Designing a minibinder for a Sphingorhabdus DUF3617 protein

The target is a DUF3617 domain-containing protein from Sphingorhabdus sp.

Target sequence: MSFALFRWLPIAFVSIGGCGSGATSELTAAQNANPKPGLWQTTTTLISVVPELQGEAKAAIDKLREPQVESICVSGTVPKIGETAFNLPCRYSKIADEGSRVQREAVCTGQDTVTWTGVRSSNDYDFRIEVKKIDPQSGRTLRTVVTQERGRRLGDC

Starting minibinder: MPSKRYRRRKGVLDEFLEFIRERARREGPSPEDEEAARQVYFVITDLIAYNARPALAIFYAPPGVLQ

Structure prediction before any mutation:
Amino acid sequence: MSFALFRWLPIAFVSIGGCGSGATSELTAAQNANPKPGLWQTTTTLISVVPELQGEAKAAIDKLREPQVESICVSGTVPKIGETAFNLPCRYSKIADEGSRVQREAVCTGQDTVTWTGVRSSNDYDFRIEVKKIDPQSGRTLRTVVTQERGRRLGDC
Amino acid sequence: MPSKRYRRRKGVLDEFLEFIRERARREGPSPEDEEAARQVYFVITDLIAYNARPALAIFYAPPGVLQ
């Protein structure tokens, strides 16, 4: 019954059913993937650094293998990639997202290649983040830093 | 409740750089210590640059938007 109407209805009427498909459903799915505004808890854990640091440098960096927890109030203002303390300009070279699954790669100033892989929803995310420093002369990878970052919405700010 | 992780990461960096500077004052500069300082600096600045707020940007930046 509603499926037959679904095939031949004007676009505006298709969104009335609540279980239809089309432009309205696609926008709702995209909006549902965005972080819901509110208070978010983020947890970052250093997973690996290659090549491994030595001695006192390794001991210092190893402190960051303990989870680093922070709360962030998300107001709906969209941060730009590269909006950091260092204001590094970045350009996406690959976006292969599929629903809740994220797979993205960016090239940033200083020839960093950054990869995000993981899952997201409006209320949580879990990403593996890989940063490769590339030697501009040889194209070889000089260093790879991997972190795991999880976020969860705790409520309103 | 949770402390800002920018301050924790910066704290680790600042402590290590002070450790290296203090050793350089007593024993003179060394290329090994300068390289170690550079490596810790780059690792920690990567963590500051690409985690938390940049991860939230992944949600918002749709395909085709360049920054």
């Amino acid at each position: 019954m509603s499926f037959a109407l679904f095939r031949w209805l004007p676009i505006a009427f298709v969104s009335i059913g609540g279980c239809g498909s089309g432009a309205t459903s696609e926008l709702t799915a995209a909006q549902n993937a965005n972080p819901k505004p509110g208070l978010w808890q983020t947890t970052t854990t250093l997973i690996s650094v290659v090549p491994e640091l030595q001695g006192e440098a390794k001991a210092a960096i190893d402190k960051l293998r303990e989870p680093q927890v922070e709360s962030i109030c998300v107001s709906g203002t969209v941060p730009k990639i590269g909006e950091t303390a260092f204001n590094l300009p970045c350009r996406y070279s690959k976006i292969a997202d599929e629903g809740s699954r994220v797979q993205r790669e960016a090239v940033c100033t200083g020839q960093d290649t950054v990869t995000w892989t993981g899952v997201r929803s409006s209320n949580d995310y879990d990403f593996r983040i890989e940063v490769k420093k590339i030697d501009p002369q040889s194209g070889r990878t000089l260093r790879t830093v991997v972190t795991q970052e999880r976020g969860r919405r705790l409520g309103d700010c | 409740m949770p402390s800002k992780r920018y301050r924790r990461r910066k704290g680790v960096l600042d402590e290590f750089l002070e450790f290296i500077r203090e050793r350089a004052r007593r024993e003179g500069p060394s290329p090994e210590d300068e390289e170690a300082a550079r490596q810790v600096y780059f690792v920690i600045t990567d963590l500051i640059a690409y985690n938390a707020r940049p991860a939230l940007a992944i949600f918002y930046a749709p395909p085709g938007v360049l920054q």

Every structure and every effect on binding described here comes from computer prediction, with nothing measured in the lab.

Round one edits the binder by Arg23Asn, and it is predicted to bind far less strongly. Arg23, in the binder's first helix, forms a salt bridge with the target's Glu56, whereas the variant has no reliable placement on the target. Asparagine is shorter and neutral, so the lost charge pair is the likely cause.

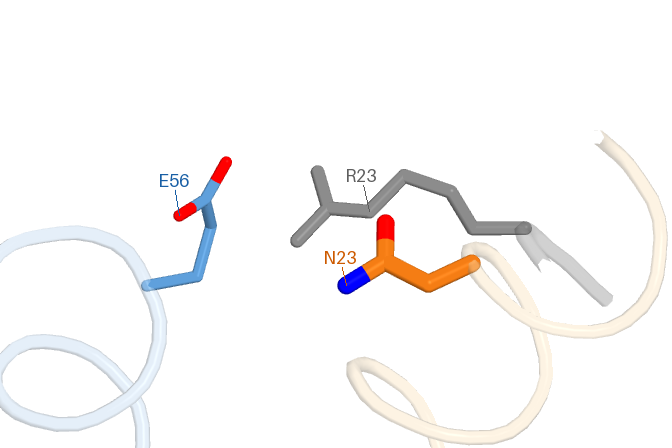
Arg23Asn laid onto the earlier pose near Glu56, with the old side chain gray, the new one orange and the target's residues blue. Dashes in these pictures mark polar contacts in a single prediction; the description keeps to bonds found in a majority of the models.

Round two combines Phe42Arg, Ala52Gly and Tyr60Phe, and the model says they strengthen the interface. In the second helix, Arg42 lies against the target's Arg143 as phenylalanine did, despite their like charges, while the binder's Asp46 gains a salt bridge to that same arginine. Gly52, in a loop, keeps a backbone hydrogen bond to the target's Glu149. In the third helix, Phe60 stays on the target's Asn34 and Pro35 but trades Val78 and Pro79 for Trp40 and Tyr125. No single edit can take the credit, and all three carry forward.

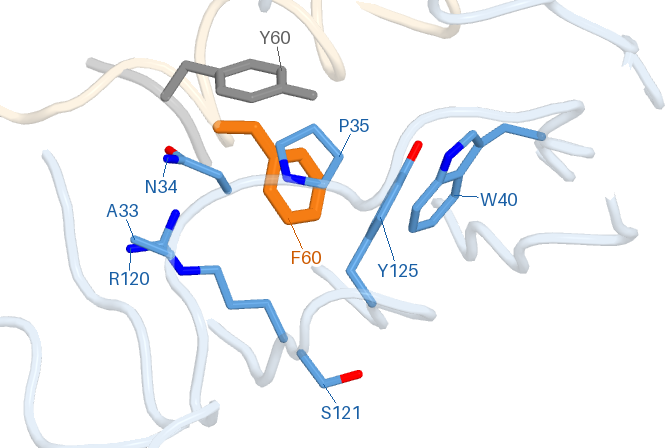
Tyr60Phe with the target's Asn34, Pro35, Trp40 and Tyr125.

Round three's variant, with Val40Trp, Pro54Ser and Pro63Ser, is predicted to engage the target far less strongly than the best design so far. It finds no convincing pose. In the second helix, Val40 had fitted against the target's Ala57 and Ile61, while the loop prolines had grazed its Thr84 and rested on its Ile95, respectively. Tryptophan may crowd the helices, or the serines may loosen the loops.

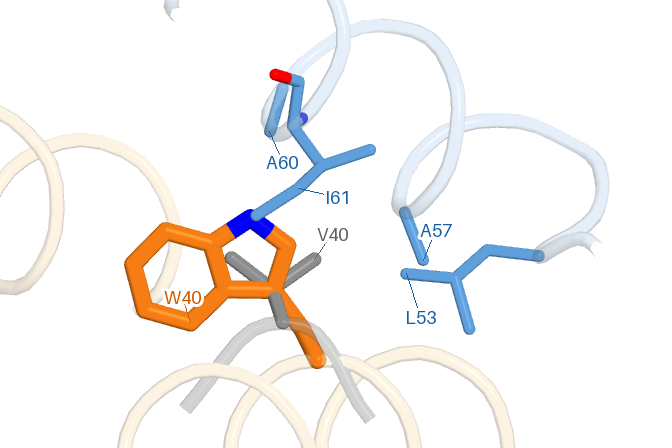
Val40Trp with the target's Leu53, Ala57, Ala60 and Ile61.

Round four tries Val43Glu, and all told, the variant is expected to bind far more weakly. Val43, in the second helix, nestles among the target's Val49, Ile61 and Val145. With glutamate there, the model cannot settle on a complex, probably because burying a charge in this oily patch is costly.

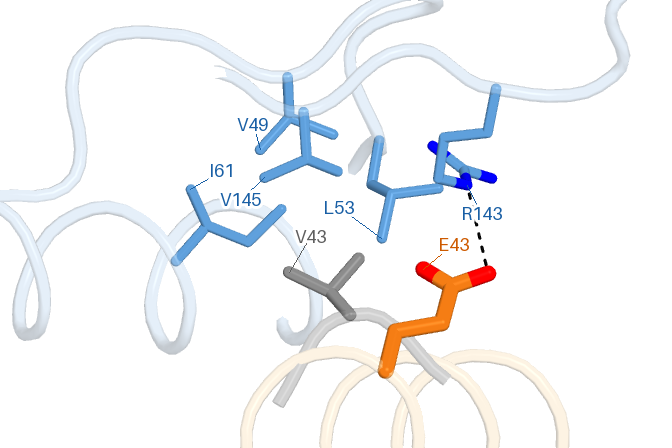
Val43Glu with the target's Val49, Ile61 and Val145.

If the binder takes Arg5Lys, Glu15Lys and Tyr50Arg, as in round five, its predicted binding is far weaker. Position 5 has no stable contact before or after. Lys15 gives up the first helix's salt bridge to the target's Lys63. In the second helix, Tyr50 had lain against the target's Cys108, Val114 and Val131 and hydrogen-bonded to Asp112, and arginine keeps none of this. The pose shifts, and either loss could be responsible.

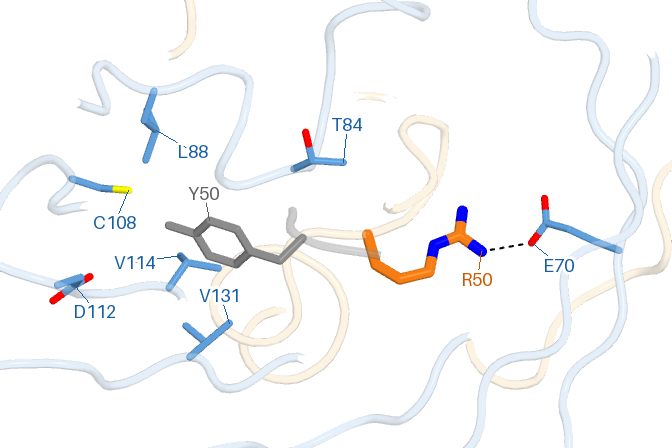
Tyr50Arg with the target's Cys108, Asp112, Val114 and Val131.

In round six, the model says Phe60Trp leaves the interface about as strong as it was. The larger ring still meets the target's Asn34 and Pro35, exchanging Trp40 and Tyr125 for Val74 and Val78. This surface seems to offer an aromatic ring more than one resting place. Phe60 stays.

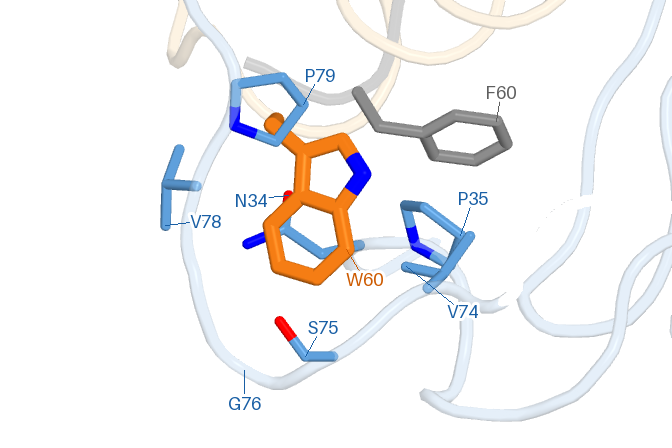
Phe60Trp with the target's Asn34, Pro35, Val74 and Val78.

Round seven's Leu56Val variant is predicted to engage the target about as strongly as the best design so far. Leucine, in the third helix, touches the target's Thr42, Ile72 and Tyr125, while valine keeps Tyr125 and picks up Val74. One hydrophobic arrangement apparently substitutes for another, and Leu56 is retained.

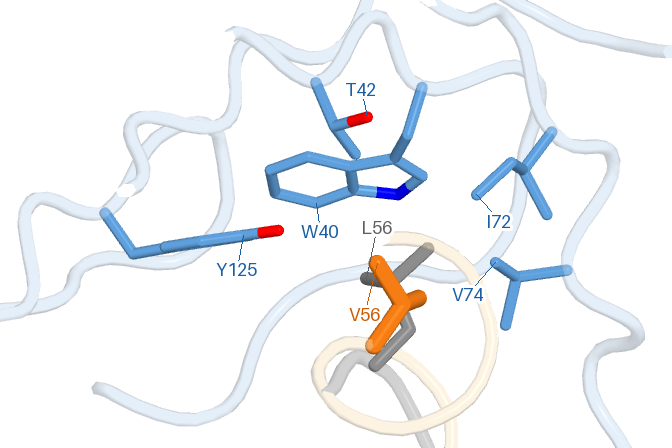
Leu56Val with the target's Thr42, Ile72, Val74 and Tyr125.

Round eight makes the edit Asn51Val, and overall the variant is computed to bind far more strongly. Asn51, in the loop after the second helix, had touched the target's Thr44 and hydrogen-bonded to Thr147 and Glu149. Valine gives these up and packs against Ile129 instead. The pose shifts: the binder's Arg5 now forms a salt bridge with the target's Glu149 and Lys4 engages Glu70, while Arg9 loses its polar links to Gln68 and Glu70. Hydrogen bonds at an interface must repay the cost of shedding water, so a nonpolar contact may be the better bargain here, though the new pose could matter as much. This becomes the best design so far.

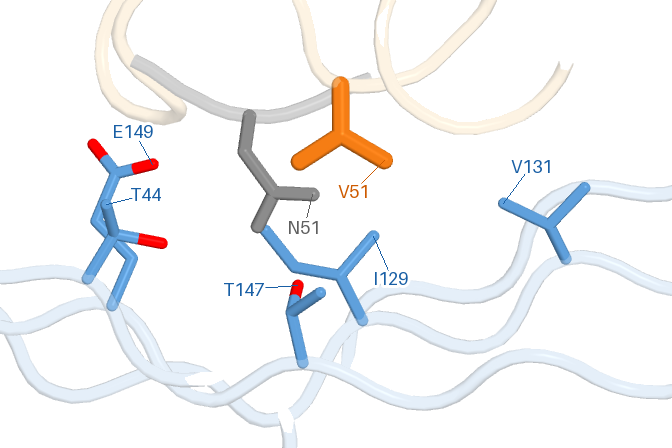
Asn51Val with the target's Thr44, Ile129, Thr147 and Glu149.

With round nine's Arg8Met, Ala36Val and Tyr50Glu, the binder is expected to bind far less strongly. In the first helix, Met8 keeps contact with the target's Leu64 and Gln68 but loses arginine's hydrogen bonds to the backbone of Lys63 and Glu66. Val36, in the second helix, sits more firmly on the target's Ala57. Glu50 only brushes the target's Val131, abandoning tyrosine's broad contact and its bond to Asp112. Position 50 is again a suspect, though it has not changed alone.

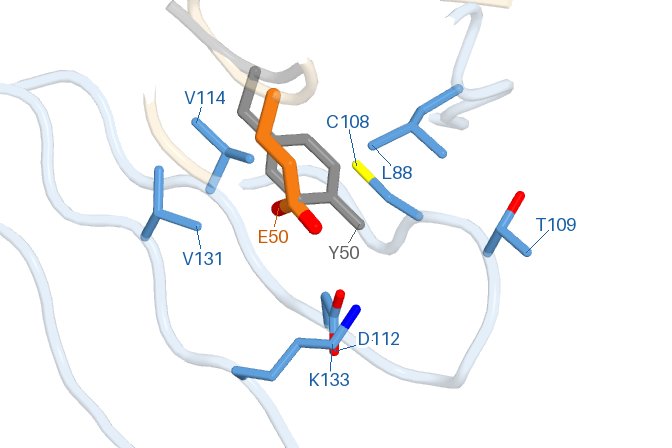
Tyr50Glu with the target's Leu88, Cys108, Asp112, Val114 and Val131.

Round ten brings Lys4Gln, Ala55Tyr and Phe60Asp, which the model says weaken the interface. Gln4 loses the first helix's backbone hydrogen bonds to the target's Gln68 and Glu70. In the third helix, Ala55 had touched the target's Phe127 and bonded through its backbone to Glu149, whereas tyrosine merely skims Ile72. Asp60 leaves the target's Pro37, Val74 and Gly76 for a salt bridge with Arg104. In the shifted pose, that new charge pair does not appear to cover the losses.

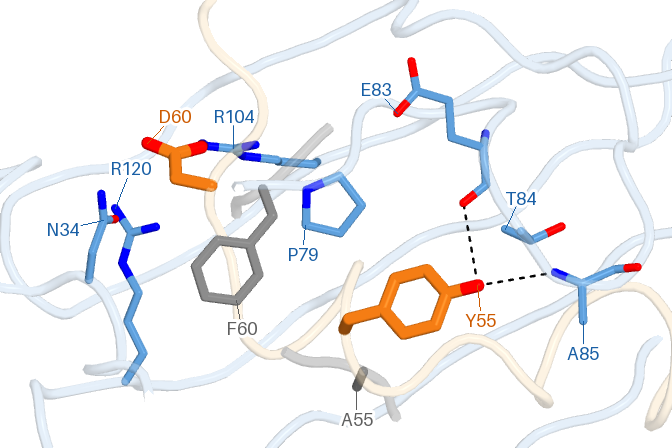
Phe60Asp and Ala55Tyr, with the old binder laid onto the new pose, near the target's Asn34, Thr84, Arg104 and Arg120.

Round eleven's variant, carrying Lys4Ala, Tyr6Phe and Arg42Asp, is predicted to engage the target about as strongly as the best design so far. Ala4 keeps the backbone bond to the target's Glu70, which needs no lysine side chain, and position 6 makes no lasting contact either way. Asp42 replaces the like-charge pairing with the target's Arg143 with a salt bridge. That sounds favorable, and the contacts do not explain why no gain follows. None of these edits is kept.

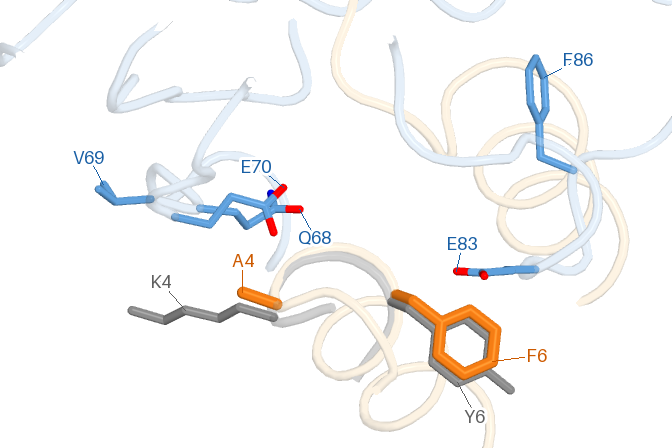
Lys4Ala and Tyr6Phe with the target's Gln68, Val69, Glu70 and Phe86.

Round twelve tries Arg8Met, Arg42Lys and Phe59Leu, and taken together they give weaker predicted binding. Met8 again lacks the hydrogen bonds to the target's backbone, while Lys42 still leans on its Arg143. In the third helix, Phe59 had spread across the target's Asn34, Pro35, Val102, Arg104, Arg120 and Phe127. Leucine touches Tyr125 and Phe127 and bonds to Arg120 through its backbone. Reduced packing here and the loss of Arg8 are both plausible causes.

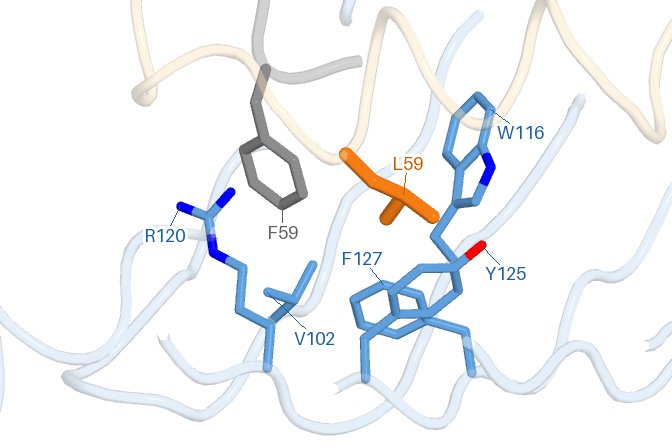
Phe59Leu, with the old binder laid onto the new pose, near the target's Val102, Arg120, Tyr125 and Phe127.

If the binder is edited by Phe16Trp, Ile58Met and Leu66Phe, as in round thirteen, it is expected to bind far less strongly. Trp16, in the first helix, keeps the target's Glu56 and Ala60 but loses Ala57. Met58, in the third, keeps the target's Trp116 and swaps Arg104 for Tyr92, which the previously unengaged position 66 also reaches. The pose moves, separating the binder's Lys4 and Arg5 from the target's Glu70 and Glu149. The new side chains may fit only by displacing the binder.

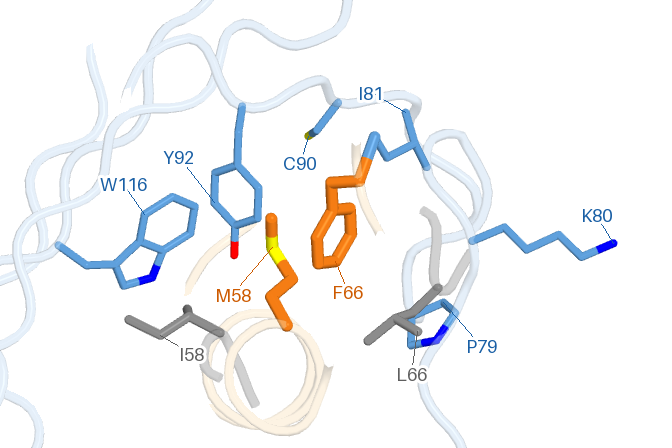
Leu66Phe and Ile58Met, with the old binder laid onto the new pose, near the target's Ile81, Tyr92 and Trp116.

In round fourteen, the model says Tyr50Phe greatly weakens the interface. The ring still touches the target's Cys108, Val114 and Val131, but the hydrogen bond to Asp112 and the contact with Leu88 vanish. The pose shifts, and the binder's Val51 leaves the target's Ile129. Only a hydroxyl has been removed, which suggests that it helps hold this region in place. Arginine and glutamate also lacked that bond.

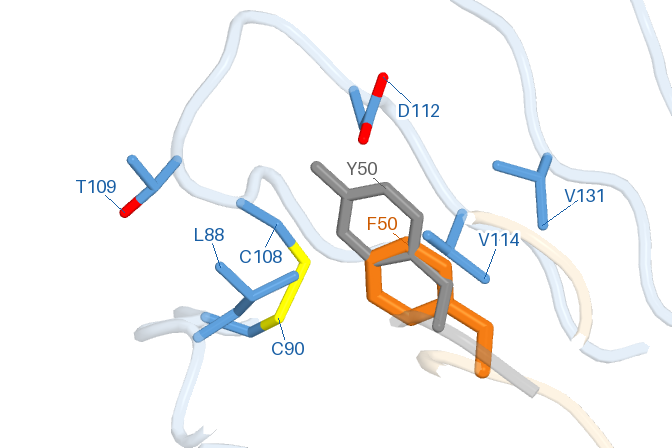
Tyr50Phe with the target's Leu88, Cys108, Asp112, Val114 and Val131.

Round fifteen's Val40Tyr variant is predicted to engage the target far less strongly than the best design so far. Tyrosine keeps the target's Ile61 but moves from Ala57 to Ala60, and the binder shifts, again losing its Lys4 and Arg5 links to the target's Glu70 and Glu149. Together with the earlier tryptophan variant, this suggests there is little room for a large ring between these helices.

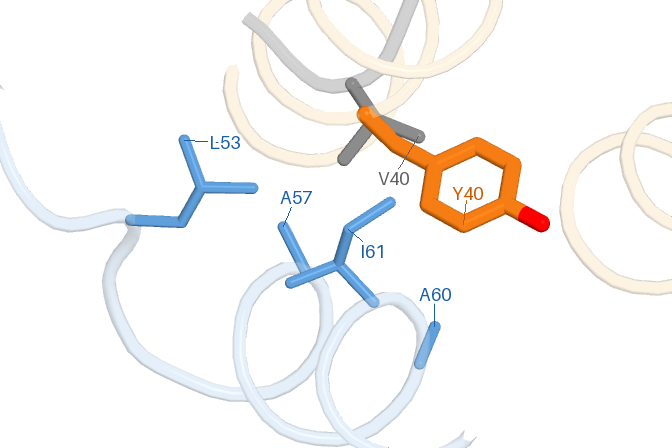
Val40Tyr with the target's Leu53, Ala57, Ala60 and Ile61.

Round sixteen combines Arg9Tyr, Leu47Asn and Ile48Val, and all told, the variant is computed to bind far more weakly. Tyr9 rests on the target's Leu64 as arginine did, and position 48 goes from no stable contact to a light touch on its Phe86. In the second helix, Asn47 trades leucine's packing on the target's Val145 for a hydrogen bond to Thr147, and the pose shifts. Exchanging hydrophobic contact for a polar one may be the problem, though that edit is not isolated.

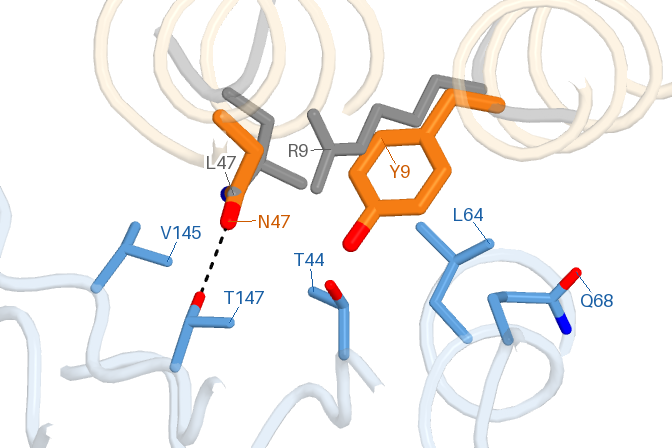
Leu47Asn and Arg9Tyr with the target's Leu64, Gln68, Val145 and Thr147.

With Phe60Leu in round seventeen, the binder is expected to bind about as strongly as before. Phenylalanine lies on the target's Pro37, Val74 and Gly76, while leucine only grazes Val74 and Ser75. So little changes in the prediction that this ring probably contributes only modestly. Phe60 stays.

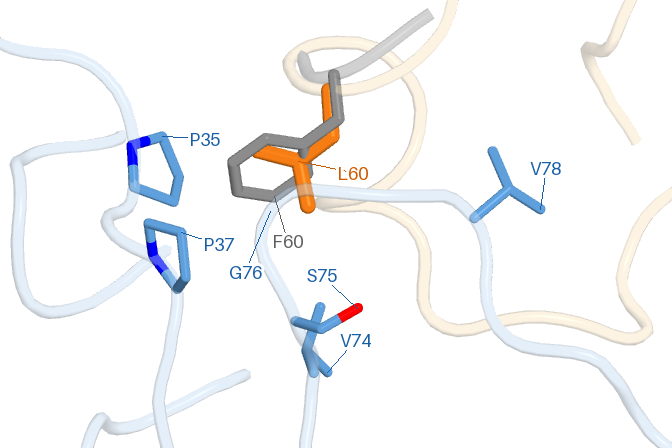
Phe60Leu with the target's Pro37, Val74, Ser75 and Gly76.

The best design overall is the one from round eight, carrying Phe42Arg, Asn51Val, Ala52Gly and Tyr60Phe. It has a confidently modelled interface and is predicted to bind far more strongly than the starting design.

Final sequence: MPSKRYRRRKGVLDEFLEFIRERARREGPSPEDEEAARQVYRVITDLIAYVGRPALAIFFAPPGVLQ

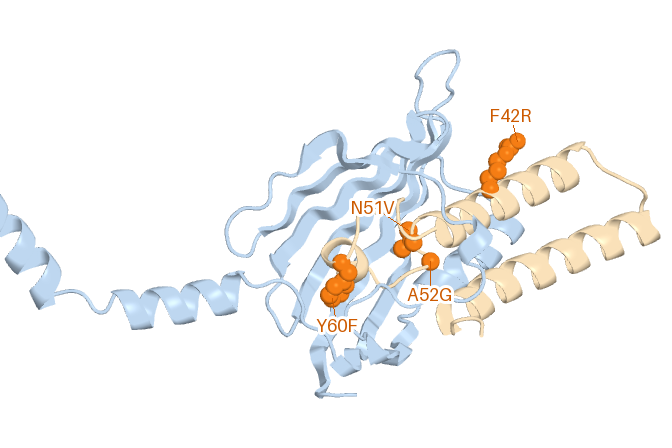
The whole final complex, with the target pale blue, the binder pale orange and the side chains that differ from the start as orange spheres.

For this target, the predictions favor compact hydrophobic side chains along the binder's second helix and the loop after it: Val40 against the target's Ala57 and Ile61, Val43 against Val49 and Ile61, and Val51 against Ile129. They favor tyrosine at 50, with its ring on the target's Cys108, Val114 and Val131 and its hydroxyl bonded to Asp112, and arginine at 23 to pair with the target's Glu56.

The binder's Arg8, Glu15, Phe16, Leu47, Ala55, Ile58 and Phe59 also look worth keeping, although each was changed only alongside other edits. There is more freedom at 56, which accepts leucine or valine, and at 60, which accepts phenylalanine, tryptophan or leucine. Position 42 appears to tolerate either charge. The predictions argue against a large ring at 40, a negative charge at 43, a short neutral side chain at 23 and the loss of the hydroxyl at 50.